Client: My target is a DUF4160 domain-containing protein from Bacteroidota, possibly just one domain of it: MPEIFRFYGFSFFFYSREHEPIHVHVEGAEGFAKYNYDGNDFVLAISKGLKNNELKKIKFVIDENKDIIISRWKAYFED

The starting binder is this nanobody: EVQLLESGGGEVQPGGSLRLSCAASGFTVERAFMSWYRQAPGKQREWVSIIAQFFPPRYAESVKGRFTISRDNAKNTLYLQMSSLRAEDTAVYYCARVQLAYGPRGGTYYALYWGQGTLVTVKP

This is the structural model for those sequences.
């Protein structure tokens, strides 16, 4: 599973899955989340064990690093 | 158009203090990952500090306890307060807007935009 980056105890990564839309998985100490890319934005699909303020922090990181997430997805899965 | 304009560099005695400023335009500093870097003569650029909304600042070990990164969101300006300056702090200091990156360069950040730099000289 390719890791994109880490930030402040959160790990952001892809699962190796063909035919899935662009997405990012996030793992923290207490839980996890998955965000799906809808063509404009990464939207929360599922979360467990993360507080609302943690989800807010995670969304901020994803939004501000959207281009690198998409670029790495294409490099890993569309080559 | 993105611009980053550093100021506040100059000559200072060892043990002295300086505050560097970085005025940003074309984006909002509050919503960005912002860093300071420095490049000493003949050396590679090195990361100094990062600030991001919702997260405490981080510092390179060599400056921890002596430098403080901050921002003024109303002025859209990034700061680096430097104290207890040493000769090895002599460098051109750059502010940058960065993204998170995993890479072989030892940092976790990739600069999207750079300022032109401001020179800090700590006299012997």
């Amino acid at each position: 599973m390719p890791e994109i980056f880490r930030f402040y105890g959160f790990s952001f990564f892809f699962y190796s899955r063909e035919h899935e839309p662009i997405h990012v998985h996030v793992e923290g100490a207490e839980g996890f989340a998955k965000y799906n890319y809808d063509g404009n934005d990464f939207v929360l699909a599922i979360s467990k064990g993360l507080k609302n303020n943690e989800l807010k922090k995670i969304k901020f990181v994803i939004d501000e690093n959207k281009d690198i997430i998409i670029s790495r997805w294409k490099a890993y899965f569309e080559d | 158009e993105v611009q980053l304009l550093e100021s506040g560099g100059g000559e200072v005695q060892p043990g002295g203090s300086l505050r560097l400023s970085c005025a940003a335009s074309g984006f909002t500093v509050e919503r960005a990952f912002m860093s300071w870097y420095r490049q000493a003569p003949g050396k590679q650029r090195e990361w100094v500090s990062i600030i991001a909304q919702f997260f405490p600042p981080r510092y390179a070990e060599s400056v921890k306890g002596r430098f403080t990164i901050s921002r003024d969101n109303a002025k859209n300006t990034l700061y680096l307060q430097m104290s207890s300056l040493r000769a090895e702090d002599t460098a051109v200091y750059y502010c940058a807007r960065v993204q998170l990156a995993y890479g072989p360069r030892g940092g976790t950040y990739y600069a999207l935009y750079w300022g032109q730099g401001t020179l800090v000289t700590v006299k012997p």

Where do they meet?

Consultant: The site spans a target strand from Ile4 to Phe7, the adjoining loop at Tyr8, and a helical surface including Phe60, Glu64 and Arg72. The binder's CDR1 and CDR2 set phenylalanines against the target's aromatic residues, while CDR3 reaches toward target Ile4 and Arg72. Numbering runs sequentially along each chain, without an antibody scheme. All structures and binding outcomes here are computed predictions, with no measurements behind them.

Client: The first step puts aspartate in place of Gly106, a CDR3 residue with no lasting target contact. In which direction does that push binding?

Consultant: Upward, the predictions say, so it carries forward. Asp106 rests against target Arg6 and Phe7 and hydrogen-bonds to the backbone of Tyr8 and Gly9. Binder Tyr102 gains a hydrogen bond to target Arg72, while binder Gln99 leaves target Ile68. A carboxylate readily accepts hydrogen bonds from backbone amides, which probably anchors CDR3.

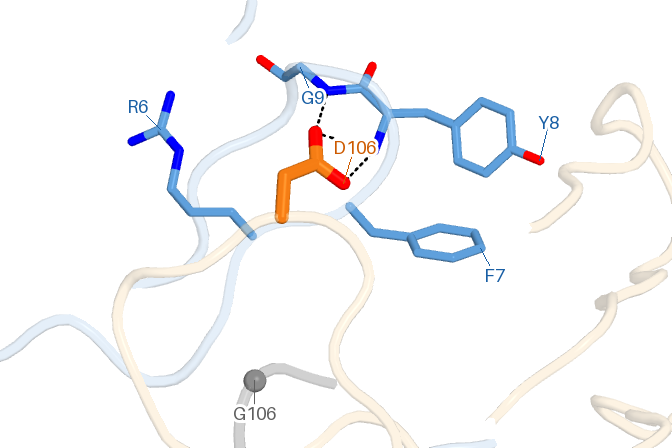
Aspartate (orange) in place of Gly106 (gray, old binder overlaid on the new pose), with target Arg6, Phe7, Tyr8 and Gly9 in blue. Here and below, any dashes link polar atoms that lie close in one sampled model; a bond that most other predictions lack is treated as absent in the text.

Client: Tyr102 in CDR3 touches target Ile4 as well as Arg72. What happens to binding with glutamate in place of Tyr102?

Consultant: Predicted binding improves, and the replacement stays. Glu102 gives up target Ile4 in this model but forms a salt bridge with Arg72. Binder Gly107 gains a backbone hydrogen bond with target Arg6, and binder Asp106 and Gln99 pick up target Tyr8 and Ile68, respectively. Pairing opposite charges is the likely benefit.

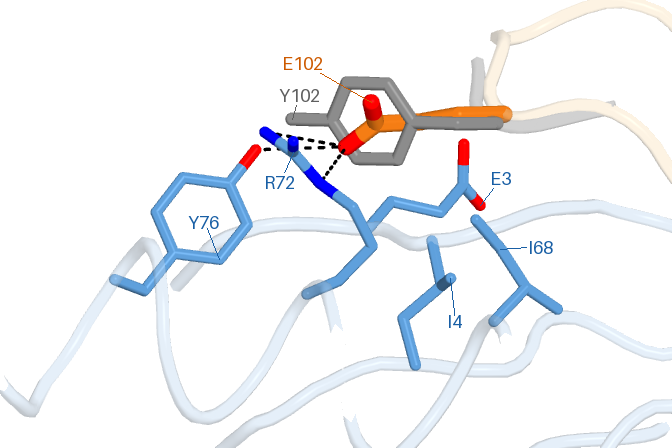
Glutamate in place of Tyr102, with target Ile4, Ile68, Arg72 and Tyr76.

Client: Ala52 in CDR2 only grazes target Phe60. What's the binding outcome of valine in place of Ala52?

Consultant: A predicted improvement, so Val52 joins Asp106 and Glu102 in the best design so far. It sits against both Phe7 and Phe60 of the target, and its extra methyl groups probably fill a hydrophobic space that alanine leaves open.

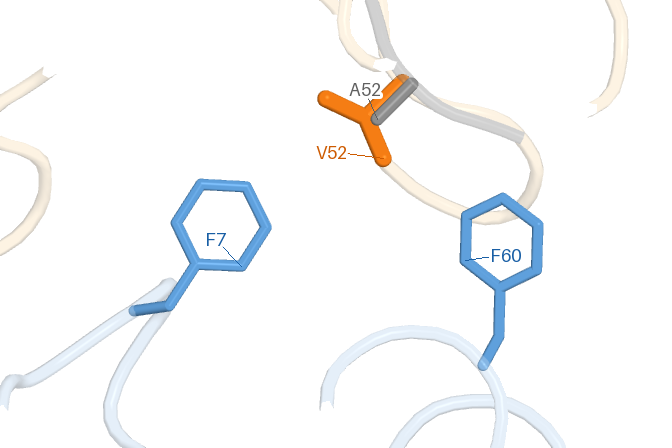
Valine in place of Ala52, with target Phe7 and Phe60.

Client: Leu100 in CDR3 contacts target Phe5, Phe7 and Asn65, with a backbone hydrogen bond to Asn65. Which way does isoleucine in place of Leu100 push binding?

Consultant: Downward, by prediction, so leucine stays. Ile100 keeps the same partners, but binder Gly107 loses its bond to target Arg6, and binder Glu102 shifts its packing from target Arg72 to Ile68. Branching closer to the backbone may nudge the rest of the loop.

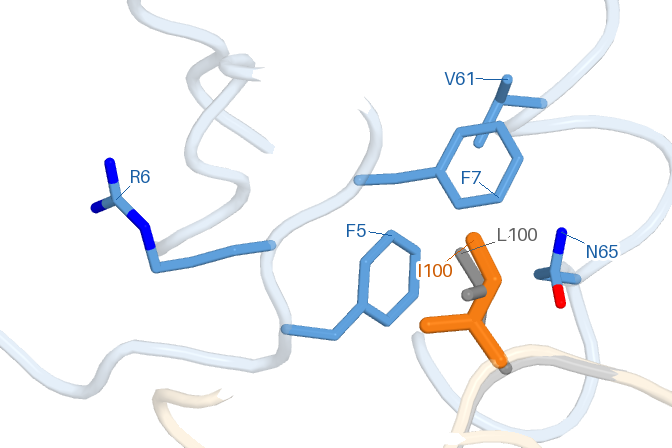
Isoleucine in place of Leu100, with target Phe5, Phe7, Val61 and Asn65.

Client: Pro56 in CDR2 leans on target Tyr8 and hydrogen-bonds to it through the backbone. What happens when the binder carries aspartate in place of Pro56?

Consultant: Binding is expected to stay level, and proline remains. Asp56 loses the packing but keeps the hydrogen bond, which suggests that the ring's contact contributes little.

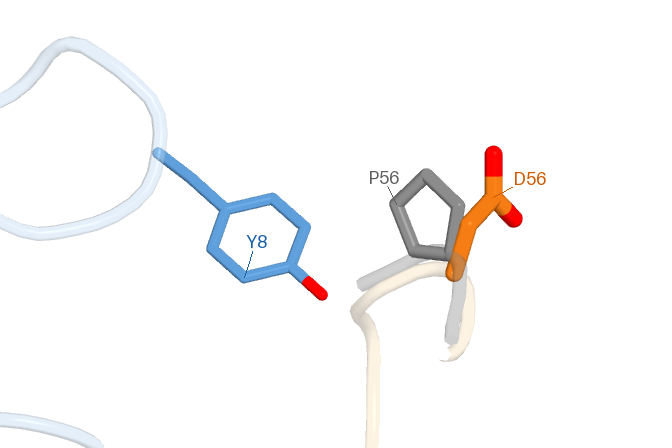
Aspartate in place of Pro56, with target Tyr8.

Client: And what's the outcome of leucine in place of Pro56, at that same contact with target Tyr8?

Consultant: No meaningful shift is predicted, so proline stays again. Leu56 also keeps only the backbone hydrogen bond. With charged and hydrophobic side chains faring alike, this position seems to work mainly through its backbone.

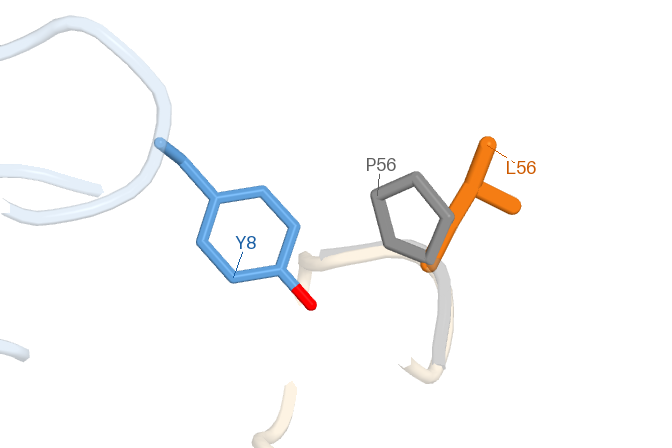
Leucine in place of Pro56, with target Tyr8.

Client: Arg58 in CDR2 also lies against target Tyr8. In which direction does glutamine in place of Arg58 move binding?

Consultant: Downward in the predictions, so arginine is retained. Gln58 still touches Tyr8, but binder Gly103 loses a backbone hydrogen bond with target Ile4, and binder Asp106 comes away from target Arg6. Arginine may help hold a pose that seats CDR3.

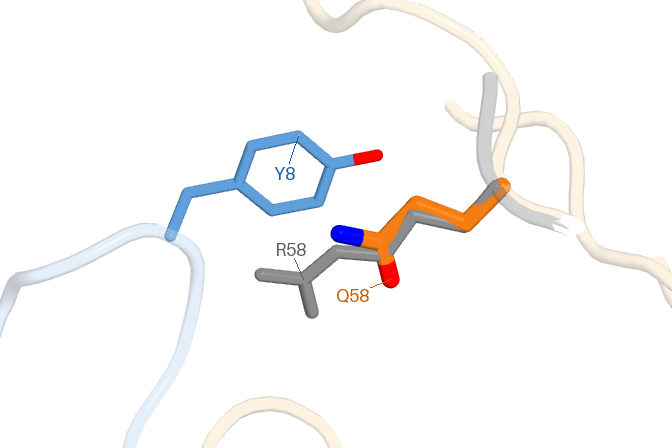
Glutamine in place of Arg58, with target Tyr8.

Client: Phe54 in CDR2 now contacts target Lys57 and Phe60. What happens to binding with tyrosine in place of Phe54?

Consultant: Modelled binding holds about level, and phenylalanine stays. Tyr54 keeps both partners and also reaches target Lys56. The shared aromatic ring probably does the work, with little added by the hydroxyl.

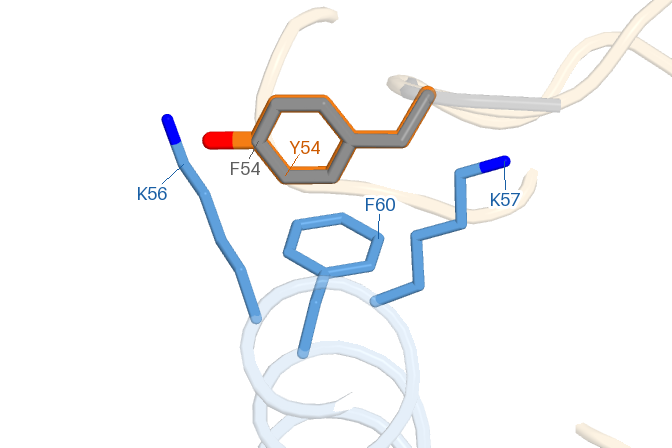
Tyrosine in place of Phe54, with target Lys56, Lys57 and Phe60.

Client: Back at the binder arginine beside target Tyr8, what's the outcome of tryptophan in place of Arg58?

Consultant: A large predicted reduction, so it is dropped. Trp58 still meets Tyr8, but binder Gly103 and Gly107 lose their backbone bonds with target Ile4 and Arg6. The bulky, rigid ring may shift the binder enough to loosen CDR3 from the strand.

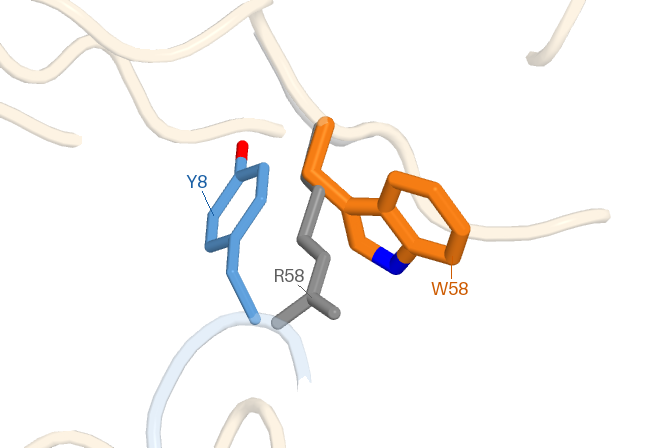
Tryptophan in place of Arg58, with target Tyr8.

Client: Binder Asp106 touches target Arg6, Phe7 and Tyr8, and bonds to the backbone of Tyr8 and Gly9. Which way does asparagine in place of Asp106 push binding?

Consultant: Steeply downward, as computed, so aspartate stays. Asn106 retains only the hydrogen bond to Tyr8. Binder Gly107 loses its bond with target Arg6, and binder Tyr109 leaves target Phe7. Asparagine is nearly the same shape, so the negative charge and paired acceptor oxygens are probably what count.

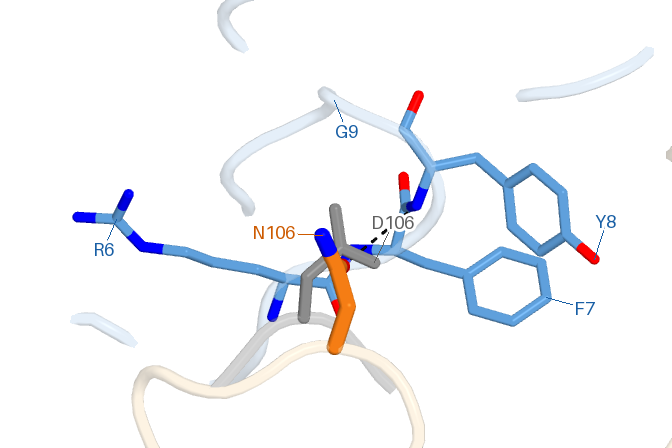
Asparagine in place of Asp106, with target Arg6, Phe7, Tyr8 and Gly9.

Client: Pro104 in CDR3 just brushes target Glu3 and Arg6. What happens when the binder carries leucine in place of Pro104?

Consultant: Binding is predicted to deteriorate, and proline is kept. Leu104 settles against Glu3 and makes a backbone hydrogen bond to Arg6, so the contacts don't explain the result. Perhaps proline's rigidity helps shape the loop.

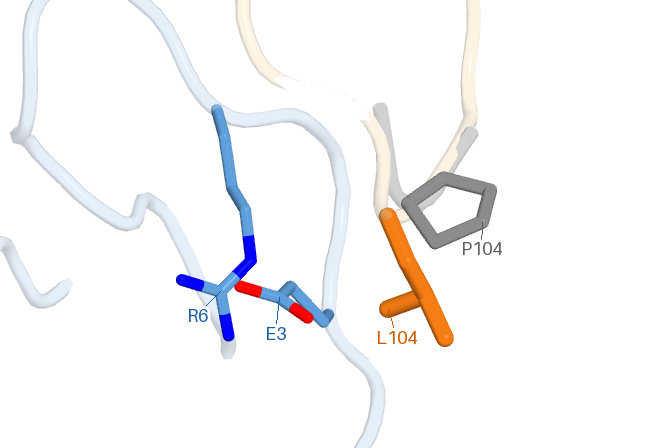
Leucine in place of Pro104, with target Glu3 and Arg6.

Client: Binder Val52 sits against target Phe7 and Phe60. What's the binding outcome of phenylalanine in place of Val52?

Consultant: A reduction in predicted binding, so valine remains. Phe52 keeps both partners and adds target Tyr8, to which binder Arg58 now hydrogen-bonds, but binder Tyr109 loses target Phe7. Alanine seems too small for this space, while phenylalanine may crowd its neighbours.

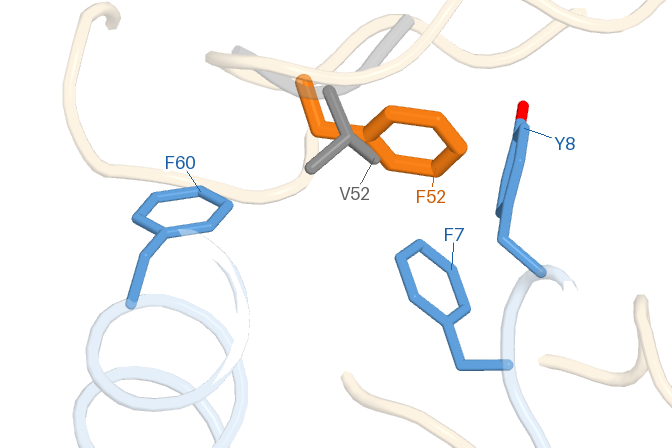
Phenylalanine in place of Val52, with target Phe7, Tyr8 and Phe60.

Client: In which direction does leucine in place of Arg58, the CDR2 neighbour of target Tyr8, send binding?

Consultant: Downward, the predictions say, and arginine stays. Leu58 keeps that contact. New ones appear, including a backbone bond between binder Glu102 and target Ile4, but binder Gly103 loses its own bond there and binder Asp106 leaves target Arg6. Glutamine, tryptophan and leucine all touch Tyr8 yet cost the Gly103 bond, so arginine's reach or charge may support CDR3 indirectly.

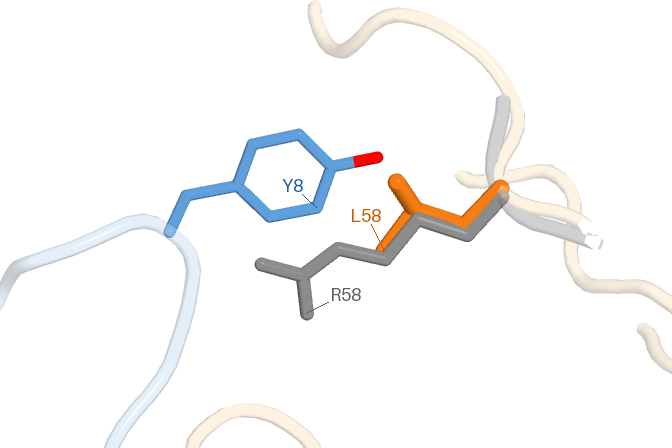
Leucine in place of Arg58, with target Tyr8.

Client: Gly103 in CDR3 pairs backbone to backbone with target Ile4. What happens with methionine in place of Gly103?

Consultant: Computed binding deteriorates sharply, so glycine is retained. Met103 hardly reaches Ile4. Binder Asp106 loses its packing with target Tyr8 and its bond to Gly9, and binder Gly107 loses its bond with target Arg6. The loop probably needs glycine's small size or backbone freedom to lie along the strand.

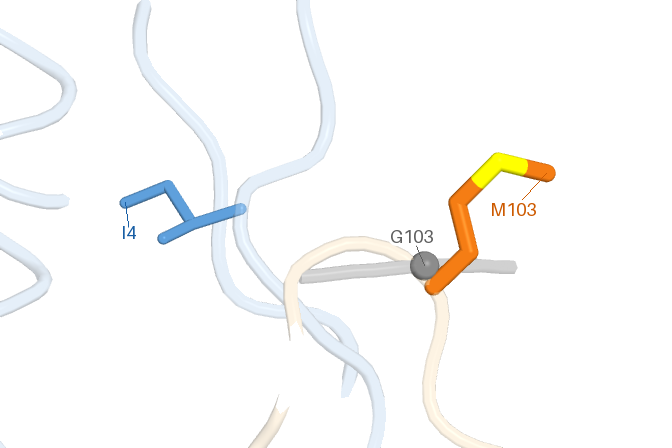
Methionine in place of Gly103, with target Ile4.

Client: What's the outcome of leucine in place of Asp106, the binder residue that contacts the target from Arg6 to Gly9?

Consultant: A large reduction is predicted, and aspartate stays. Leu106 touches only target Arg6, while binder Gly107 and Tyr109 lose their holds on target Arg6 and Phe7. A hydrocarbon side chain cannot accept hydrogen bonds, which likely leaves the loop unanchored.

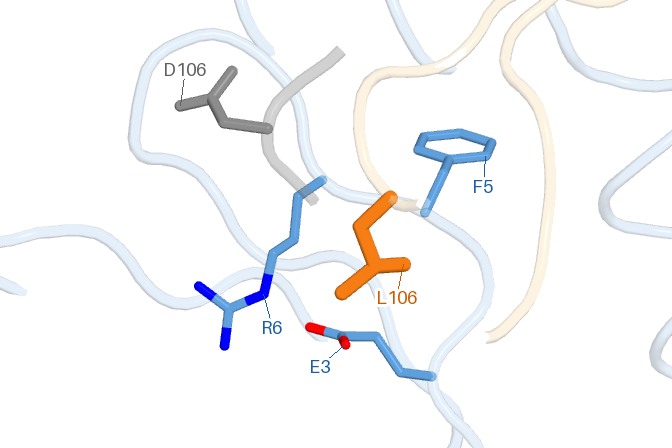
Leucine in place of Asp106, the old binder overlaid on the new pose, with target Glu3, Phe5 and Arg6.

Client: Arg31 in CDR1 rests on target Phe60 and forms a salt bridge with Glu64. Which way does threonine in place of Arg31 push binding?

Consultant: Nowhere much; predicted binding stays put, and arginine remains. Thr31 keeps the Phe60 contact without the salt bridge. That charge pair may gain little over what each partner gets from water.

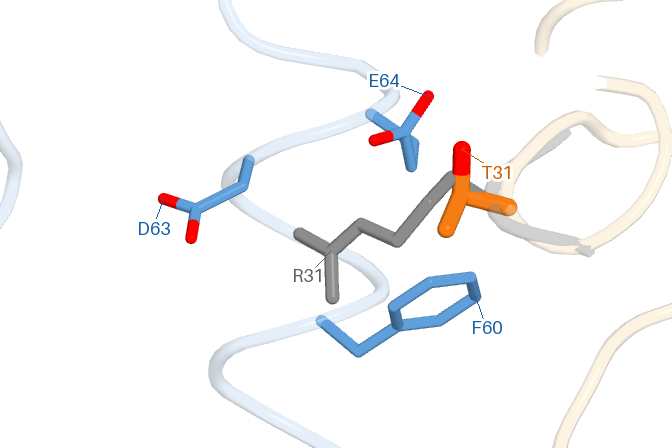
Threonine in place of Arg31, with target Phe60, Asp63 and Glu64.

Client: What happens with proline in place of Asp106, where the binder hydrogen-bonds to target Tyr8 and Gly9?

Consultant: Binding is expected to deteriorate greatly, so aspartate is kept. Pro106 makes no stable target contact, binder Gly103 and Gly107 lose their bonds to the strand, and binder Tyr109 leaves target Phe7. Like asparagine and leucine, proline lacks the carboxylate, and its ring may also distort the loop.

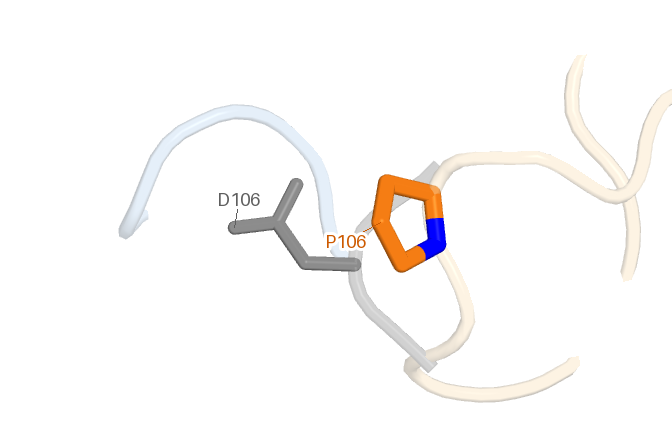
Proline in place of Asp106, the old binder overlaid on the new pose, with no target residue near enough to draw.

Client: Which design ranks best overall?

Consultant: The one with valine in place of Ala52, glutamate in place of Tyr102 and aspartate in place of Gly106. It is predicted to bind far better than the start, and its interface is modelled with confidence. Its sequence is: EVQLLESGGGEVQPGGSLRLSCAASGFTVERAFMSWYRQAPGKQREWVSIIVQFFPPRYAESVKGRFTISRDNAKNTLYLQMSSLRAEDTAVYYCARVQLAEGPRDGTYYALYWGQGTLVTVKP

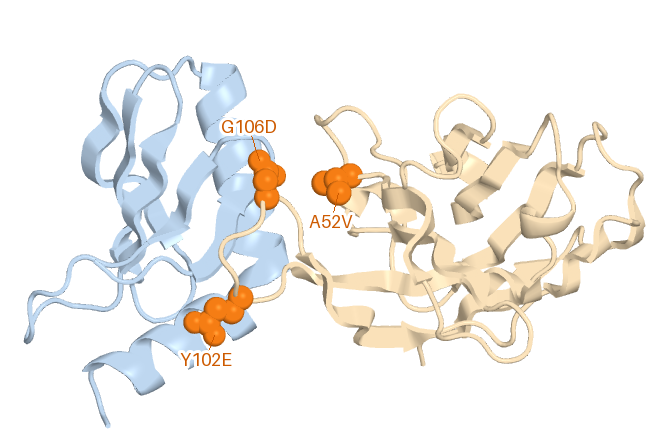
The whole final complex, with the target pale blue, the binder pale orange and the side chains that differ from the start as orange spheres.

Client: So what does this target want from a binder?

Consultant: The predictions favor a CDR3 lying along the target strand, held by backbone hydrogen bonds from binder Gly103 and Gly107. They favor aspartate at binder position 106, facing the backbone of target Tyr8 and Gly9, and glutamate at 102, opposite target Arg72.

Around target Phe7 and Phe60, they favor hydrophobic side chains of fitting size and shape: valine at binder position 52 and leucine at 100. Binder Phe33, Phe55 and Tyr109 complete that patch, though no step tests them. Binder Arg58 and Pro104 fare better than the alternatives tried, while positions 31, 54 and 56 tolerate their replacements without gain.

The largest predicted losses, and so the things most worth avoiding in the binder, come from removing the carboxylate at 106, putting methionine at 103 or putting tryptophan at 58. Each of these loosens CDR3 from the target strand in the models.